# Reading a nanobody interface on a Trp repressor homolog

An aspartate in a loop of the target, the Trp operon repressor homolog from Aliivibrio salmonicida, stands out at this site: the starting nanobody meets it with both a lysine and a histidine. Nearby helices offer a mixture of nonpolar and charged side chains.

Target sequence: MSGSAKYSDWSQVMALIANAAEQNKHQSLLTMLMTPDEREALMARVNICHELLQGDLSQRQISQLLGVGVATITRGSNELKSHTDDEKAWLMEVLEVSAKSDQGARKE

Starting nanobody: QLQLVESGGGLVQAGGSMRLSCAASRNISNMNMGWHRQAPGKQRELVAKILNERTDYADSVKGRFTISRDNTKNTVYLQMNSLKVEDTAVYYCAANDLSDLESYWGQGTQVTVSS

Co-folded model of the target and the binder:
């Protein structure tokens, strides 16, 4: 596939998403490109990262909270660990901001 | 391995102040540090967190409690002012080490606020 496909580089896909986001069409784009299962998997990964970065729950507790297998949580953990502490702190801040309004503190 | 030891708890009158300390056995500069509490018969709840310059507080303590840390002493503090009977709980220091995503907990310190 690589080299022959029109979209053969991850950066090309990222540019496609960025262009759609400038038009406020990123939801439409991703909904058209992803199956329901892929969207659920991405949503699960986001919540797994959030819980792992908060550190309030064990992996087993996260599994029960989100309804995902511990193996999926372990894969998410291993992926996060491959990044620097600064990158993980940035992701934590992005996830906290997205979960809250500009005017409100995090609700319980 | 990280050990966390809380101190500073005890009995205090309502309206009073108390400072909790949490001594860590190693460097905490890369950690998301926090305080949680558990009152009898209740679930453990977040009180405050600190990572770098950012702090976050439960609504029930906002404006009354202040979390801070001194990385040179590997210590996190919780300054509790205007204490209420509802603040009575075991207070736990917690750390999430961003490098390994492991969570560490102290053994807790009792805070009792009398009316």

Every structure here is computed, and every verdict on binding is a prediction drawn from a modelled interface, not a measurement. Numbering is sequential along each chain and follows no antibody scheme. Target residues are always identified as such; all others belong to the binder.

## CDR3 and CDR2 against the helices

Problem 1. Leu101 in CDR3 rests against target Ser77, Leu80 and Lys81. Should L101F go into the affinity-maturation round?

Solution. No; it is predicted to undermine binding, so leucine stays. The design has no reliable pose, though the ring may be too bulky for this spot.

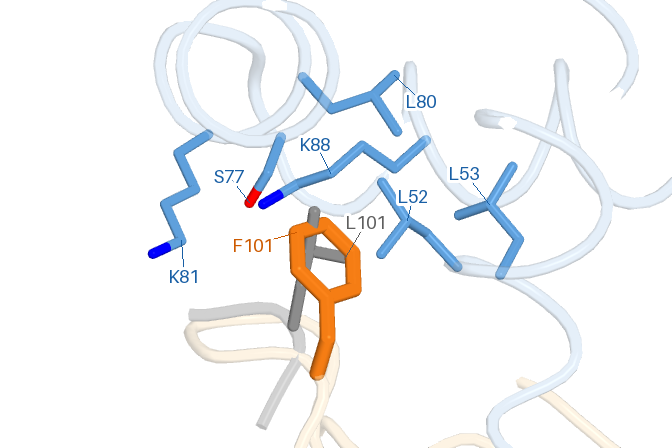
L101F near target Ser77, Leu80 and Lys81, with the old side chain gray, the new one orange and target residues blue. Each close-up shows one of several predicted models, with close polar atoms joined by dashes; the discussion ignores those that don't recur across predictions.

Problem 2. Arg54 in CDR2 lies against target Glu93. Is R54K enhancing, neutral or detrimental for predicted affinity?

Solution. Neutral, and arginine remains. Lysine keeps the contact and adds a salt bridge to that glutamate. An exposed ion pair may barely repay the cost of shedding water.

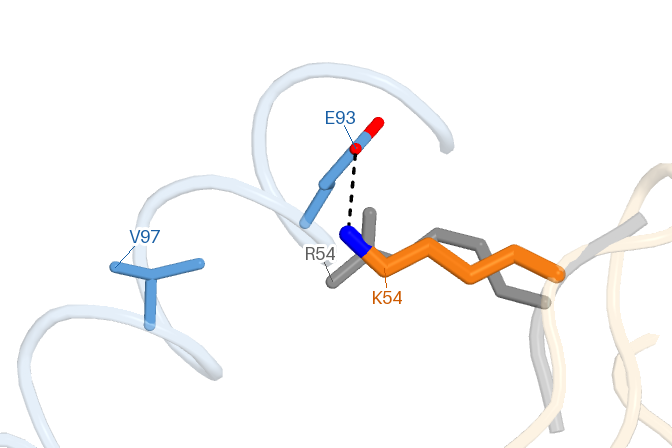
R54K beside target Glu93 and Val97.

## The target loop and its neighbours

Problem 3. Lys49 in CDR2 hydrogen-bonds to target Gln54 and forms a salt bridge with target Asp56, the loop aspartate. In CDR3, Asp100 grazes target Lys81, and Ser103 hydrogen-bonds to the backbone of target Gly55. Do K49N, D100W and S103Y together do anything to binding?

Solution. Yes, they are predicted to weaken it, and all are dropped. No dependable pose emerges, and the loss cannot be assigned to any one replacement.

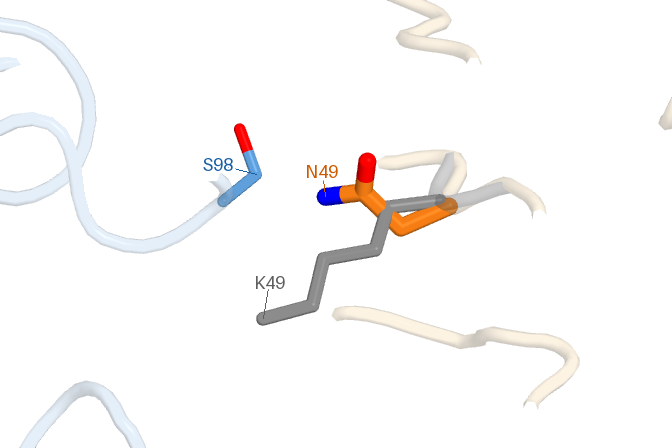
K49N with target Ser98, the old binder laid onto the new pose.

Problem 4. K49S alone shortens the side chain that reaches target Gln54 and Asp56. Should it go forward?

Solution. No; it appears to undermine modelled binding. The pose is uncertain, but serine, like asparagine, lacks the reach and positive charge that probably suit lysine to this aspartate.

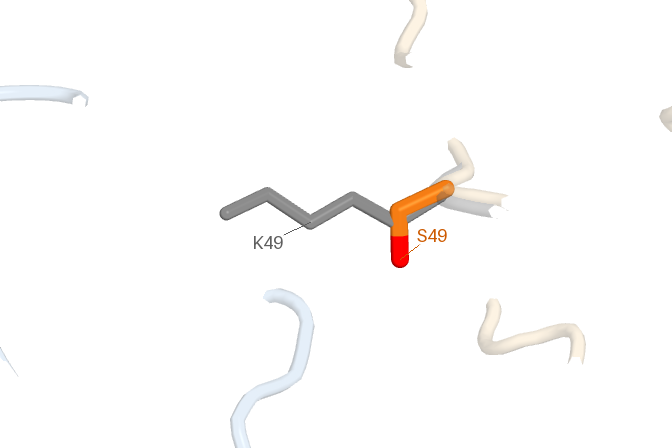
K49S, with the old binder laid onto the new pose and no target residue close enough to draw.

Problem 5. Asn96 in CDR3 hydrogen-bonds to the backbone of target Leu52 and Leu53 and touches target Gly55. How would you classify N96I?

Solution. Neutral in the prediction, so it is not adopted. The binder cannot be placed with confidence, leaving it unclear what isoleucine offers in place of those bonds.

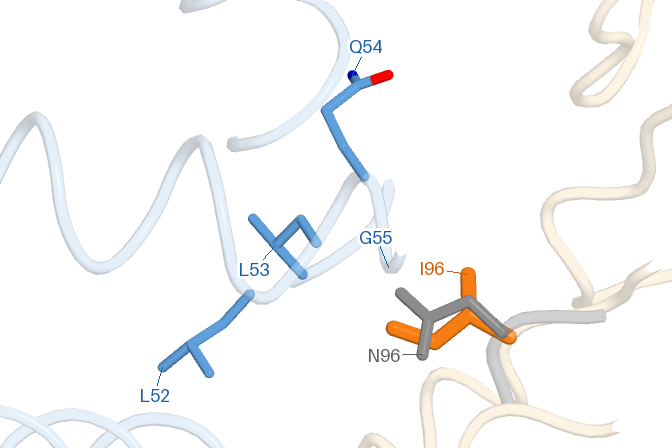
N96I beside target Leu52, Leu53, Gln54 and Gly55.

## Along the acidic helix

Problem 6. Asn30 in CDR1 hydrogen-bonds to target Asp85. Does N30Y affect binding at all?

Solution. Yes, predicted binding weakens, and asparagine stays. Tyrosine may be awkwardly large here, though there is no trustworthy pose to confirm it.

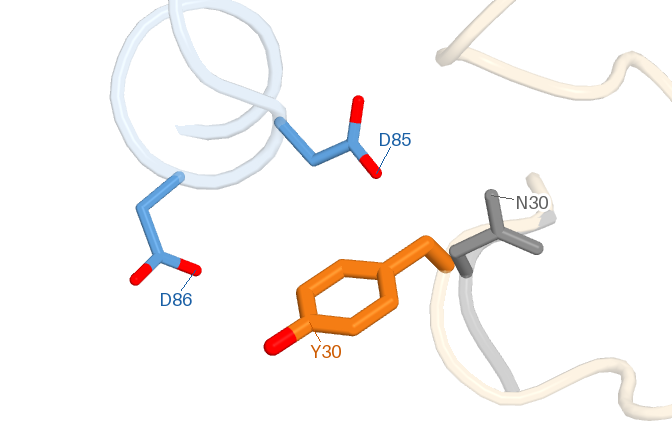
N30Y near target Asp85 and Asp86.

Problem 7. R54F puts an aromatic ring where arginine meets target Glu93. Should it join the maturation round?

Solution. Yes; it seems to boost predicted binding slightly, giving a new best design so far. Phe54 lies against target Glu93, Glu96 and Lys100, and Asn32 gains a hydrogen bond to the backbone of target Leu53. Charged side chains have nonpolar stems, which a ring plausibly covers better than arginine or lysine does.

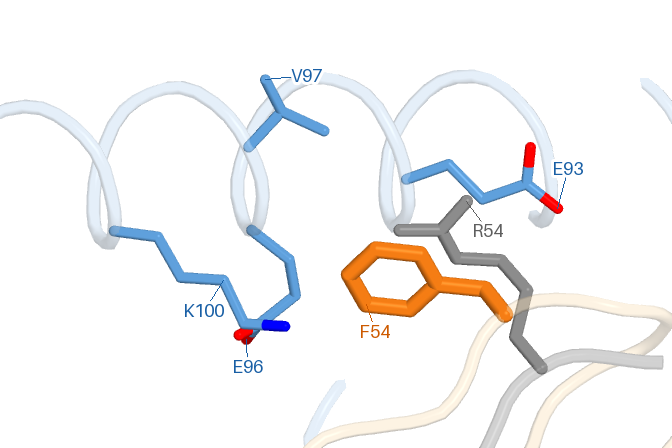
R54F among target Glu93, Glu96, Val97 and Lys100.

## Between the loop and the helix

Problem 8. Asn32 in CDR1 now bonds to the backbone of target Leu53. Is N32W enhancing, neutral or detrimental?

Solution. Detrimental to computed affinity, and it is discarded. The model settles on no convincing pose; tryptophan may overfill a space that accommodates a small amide.

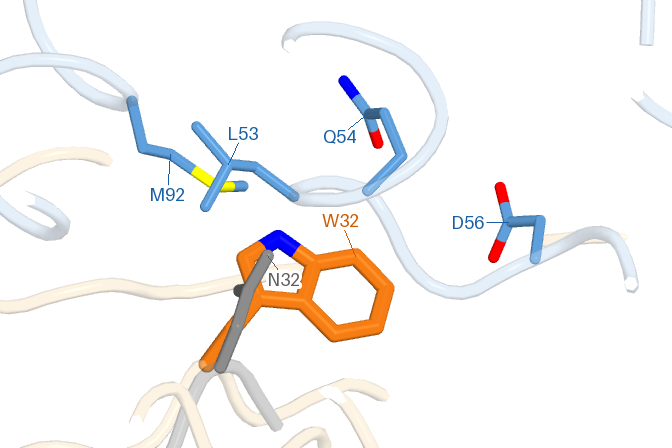
N32W near target Leu53, Gln54, Asp56 and Met92.

Problem 9. Leu98 in CDR3 touches target Ala89, while its backbone hydrogen-bonds to target Lys88. Does L98F change binding?

Solution. Yes, it is expected to weaken it, so leucine is retained. The new contacts are uncertain, but a larger side chain could push that backbone away from its partner.

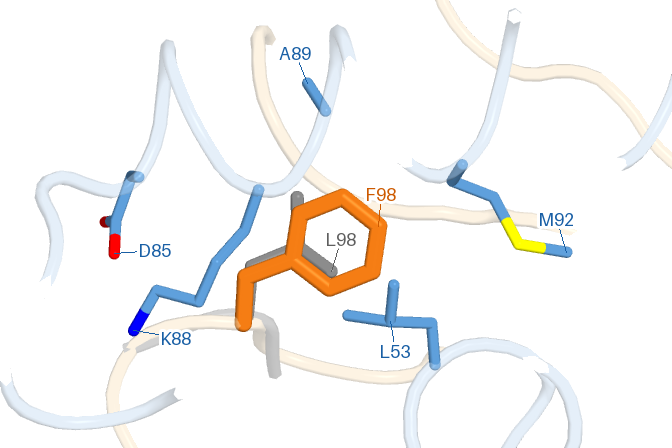
L98F near target Asp85, Lys88, Ala89 and Met92.

Problem 10. N30H replaces the amide bonded to target Asp85 with a small polar ring. Should it go forward?

Solution. Optional; predicted binding seems unaffected, and Asn30 is kept. Histidine might be tolerated better than tyrosine because it is smaller, but its pose is too doubtful to say.

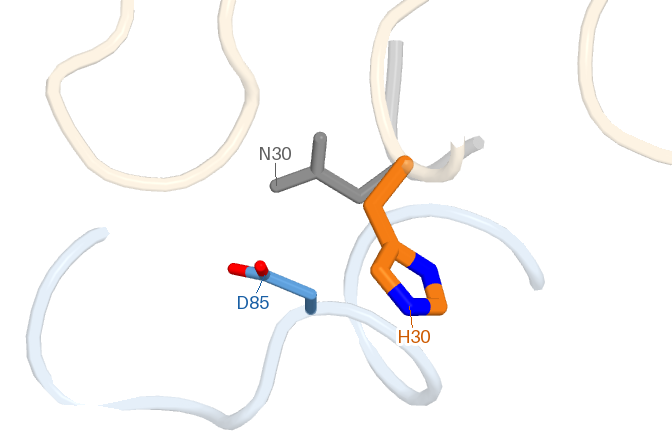
N30H beside target Asp85.

Problem 11. Asn96 bonds to the backbone of target Leu52 and Leu53 and now touches target Gln54 and Gly55. How would you classify N96L?

Solution. Strongly enhancing in the prediction; Leu96 joins Phe54 in the best design so far. Leucine gives up the hydrogen bonds and nestles against target Leu53 and Gly55, while Leu98 gains contact with target Asp85. Burying nonpolar surface probably helps. Since isoleucine brings no gain in the starting design, shape seems to matter too: leucine branches farther from the backbone.

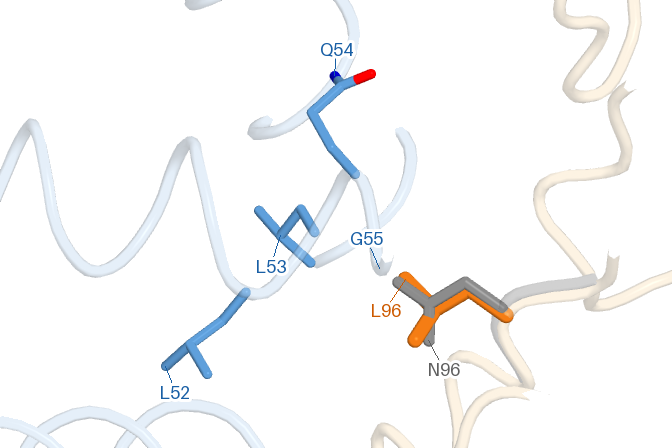
N96L beside target Leu52, Leu53, Gln54 and Gly55.

## The rim and adjoining contacts

Problem 12. Asn52 in CDR2 only brushes target Ala89. Does N52R do anything to binding?

Solution. Not really; it is predicted to be neutral and is left out. Arginine touches target Ala89 and forms a salt bridge with target Asp86, and Thr55 reaches target Glu108. Those gains may be offset as Asn30 loses its bond to target Asp85 and Lys62 nears the like-charged target Lys107.

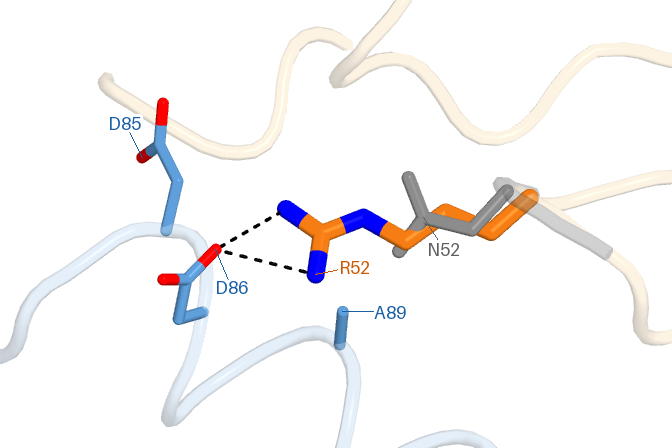
N52R near target Asp85, Asp86 and Ala89.

Problem 13. Met31 in CDR1 has no steady target contact, Leu96 sits against target Leu53 and Gly55, and Asp100 grazes target Lys81. Should M31F, L96V and D100T go forward together?

Solution. No; they are predicted to undermine binding severely. Phe31 and Thr100 engage the target no more than their predecessors, while Val96 no longer reaches target Leu53. Ser99 and Leu101 gain contacts, but Asn30, Leu51 and Phe54 lose some. The shorter valine is a reasonable suspect, although this design does not isolate it.

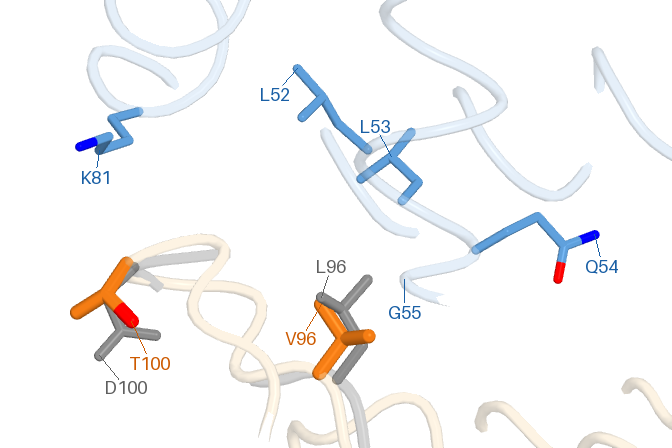
L96V and D100T with target Leu53, Gly55 and Lys81.

Problem 14. Met31 lacks a steady partner, Asn52 brushes target Ala89, and Ser103 bonds to the backbone of target Gly55. Are M31D, N52R and S103T jointly enhancing, neutral or detrimental?

Solution. Detrimental to predicted affinity; none is kept. Asp31 skims target Met92, Arg52 pairs with target Glu93, and Thr103 preserves the backbone bond. The pose shifts, costing framework His36 its hydrogen bond to target Asp56 and moving Asn30 from target Asp85 to Asp86. Because N52R alone is neutral, the other replacements or the combination probably cause the loss.

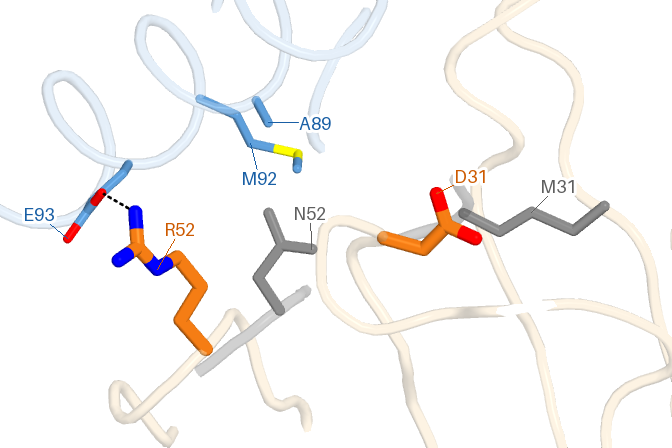
N52R and M31D with target Ala89, Met92 and Glu93.

Problem 15. In CDR2, Glu53 has no steady contact, while the binder's Asp56 forms a salt bridge with target Lys100 but lies near the like-charged target Glu96. Asp100 grazes target Lys81. Do E53S, D56S and D100T together alter binding?

Solution. Yes, they strengthen it in the prediction, and all enter the best design so far. Ser56 rests against target Glu96, Ser53 still has no steady partner, and Thr100 remains peripheral. Ser99 gains a hydrogen bond to target Asp85. Removing negative charge near an acidic helix plausibly eases repulsion, but no single replacement can take the credit.

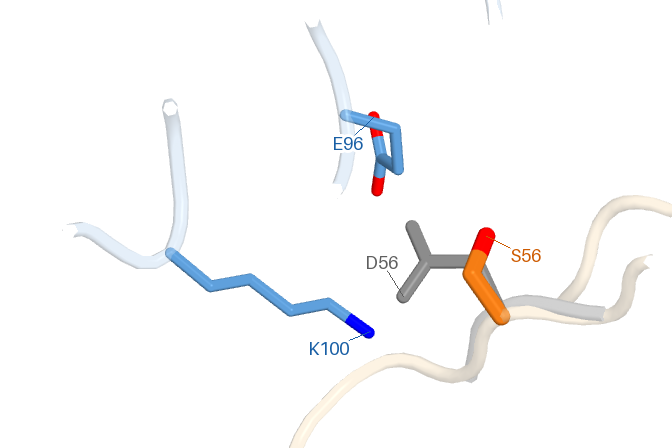
D56S beside target Glu96 and Lys100.

## CDR2 and CDR1 on the helical face

Problem 16. Phe54 now covers target Met92, Glu93, Glu96 and Val97. Should F54R go into the maturation round?

Solution. No; restoring arginine undermines modelled binding. It forms a salt bridge with target Glu93 but leaves the rest of that patch, and Lys49 loses a hydrogen bond to target Gln54. Broad packing appears to be worth more here than an ion pair.

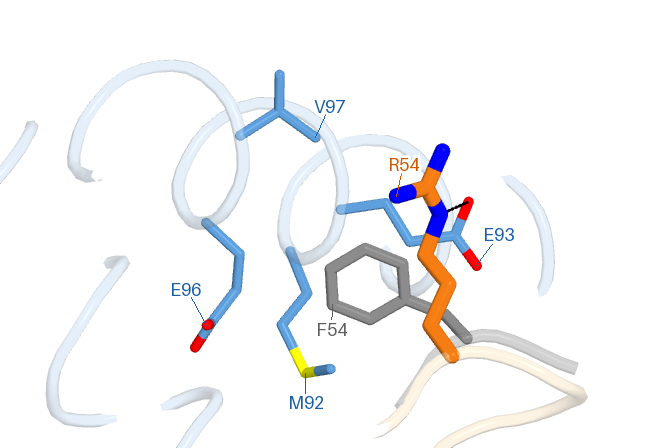
F54R among target Met92, Glu93, Glu96 and Val97.

Problem 17. Asn30 still hydrogen-bonds to target Asp85. How would you classify N30Y in the best design so far?

Solution. Detrimental again by prediction, so Asn30 stays. Tyrosine touches the aspartate without bonding to it, Lys49 loses a bond to target Gln54, and Phe54 leaves target Met92. The bulky ring may disturb how the whole binder sits.

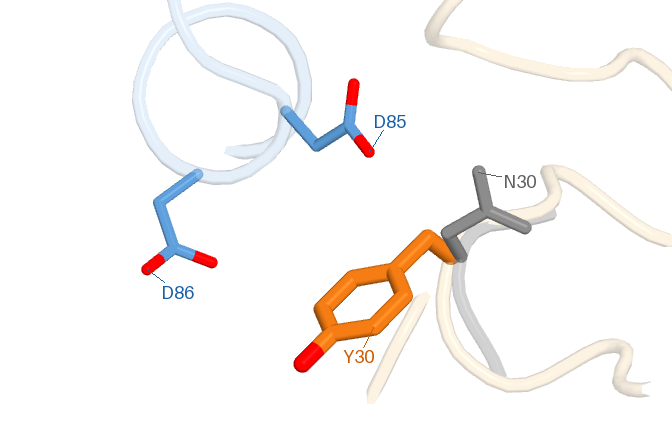
N30Y beside target Asp85 and Asp86.

Problem 18. Asn52 skims target Ala89 and Glu93, Phe54 covers target Met92, Glu93, Glu96 and Val97, and Ser56 touches target Glu96. Do N52R, F54R and S56D together affect binding?

Solution. Yes, they are predicted to weaken it and are set aside. Arg52, Arg54 and the binder's Asp56 form salt bridges with target Asp86, Glu96 and Lys100, respectively. However, Arg54 approaches target Arg106, and the restored aspartate sits near target Glu96 and Asp102. Repulsion and lost ring packing probably outweigh the new pairs.

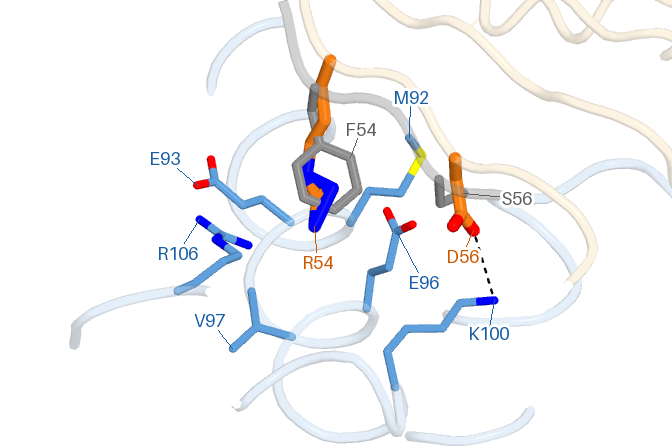
F54R and S56D with target Met92, Glu93, Glu96, Lys100 and Arg106.

Problem 19. Leu51 in CDR2 lies against target Ala89 and Met92. Should L51F go forward?

Solution. No; it is expected to undermine binding. Phe51 touches the same residues, but Phe54 loses target Met92 and Glu93, and Lys49 loses a bond to target Gln54. Despite gains at Asn30, Asn32 and Arg44, the added bulk seems to displace more useful contacts.

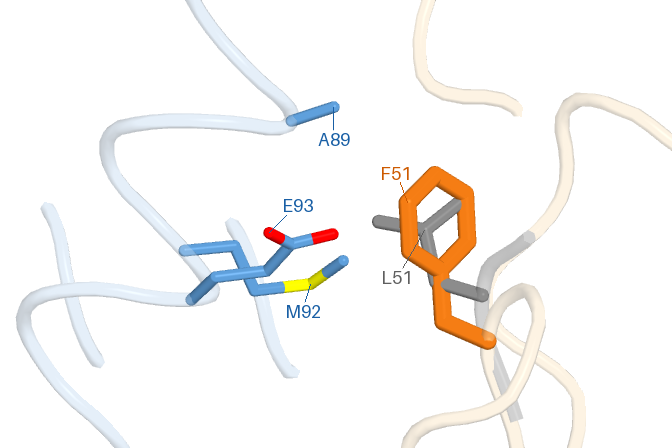
L51F near target Ala89, Met92 and Glu93.

## The whole interface

The best design overall comes from Problem 15 and carries E53S, R54F, D56S, N96L and D100T. It is predicted to bind far better than the starting nanobody, with a confidently modelled interface.

Final sequence: QLQLVESGGGLVQAGGSMRLSCAASRNISNMNMGWHRQAPGKQRELVAKILNSFTSYADSVKGRFTISRDNTKNTVYLQMNSLKVEDTAVYYCAALDLSTLESYWGQGTQVTVSS

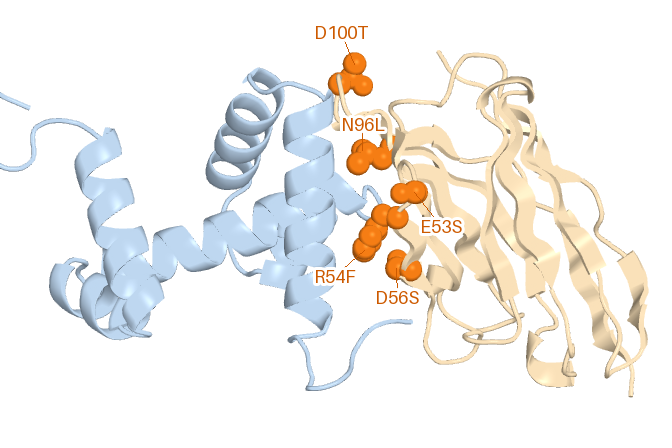
The final complex, with the target pale blue, the binder pale orange and side chains that differ from the start as orange spheres.

The predictions favor well-fitted nonpolar side chains: above all leucine at 96, against target Leu53 and Gly55, and also phenylalanine at 54, across target Met92, Glu93, Glu96 and Val97. At 51, 98 and 101, they prefer leucine to phenylalanine.

Among the polar contacts, they favor keeping Lys49, which joins His36 at target Asp56, and compact side chains at 30 and 32, facing target Asp85 and the backbone of target Leu53. Small uncharged residues at 53, 56 and 100 are favored as a group.

The predictions argue against shortening Lys49, placing large aromatic rings at 30 or 32, and trading the packing at 54 for a salt bridge.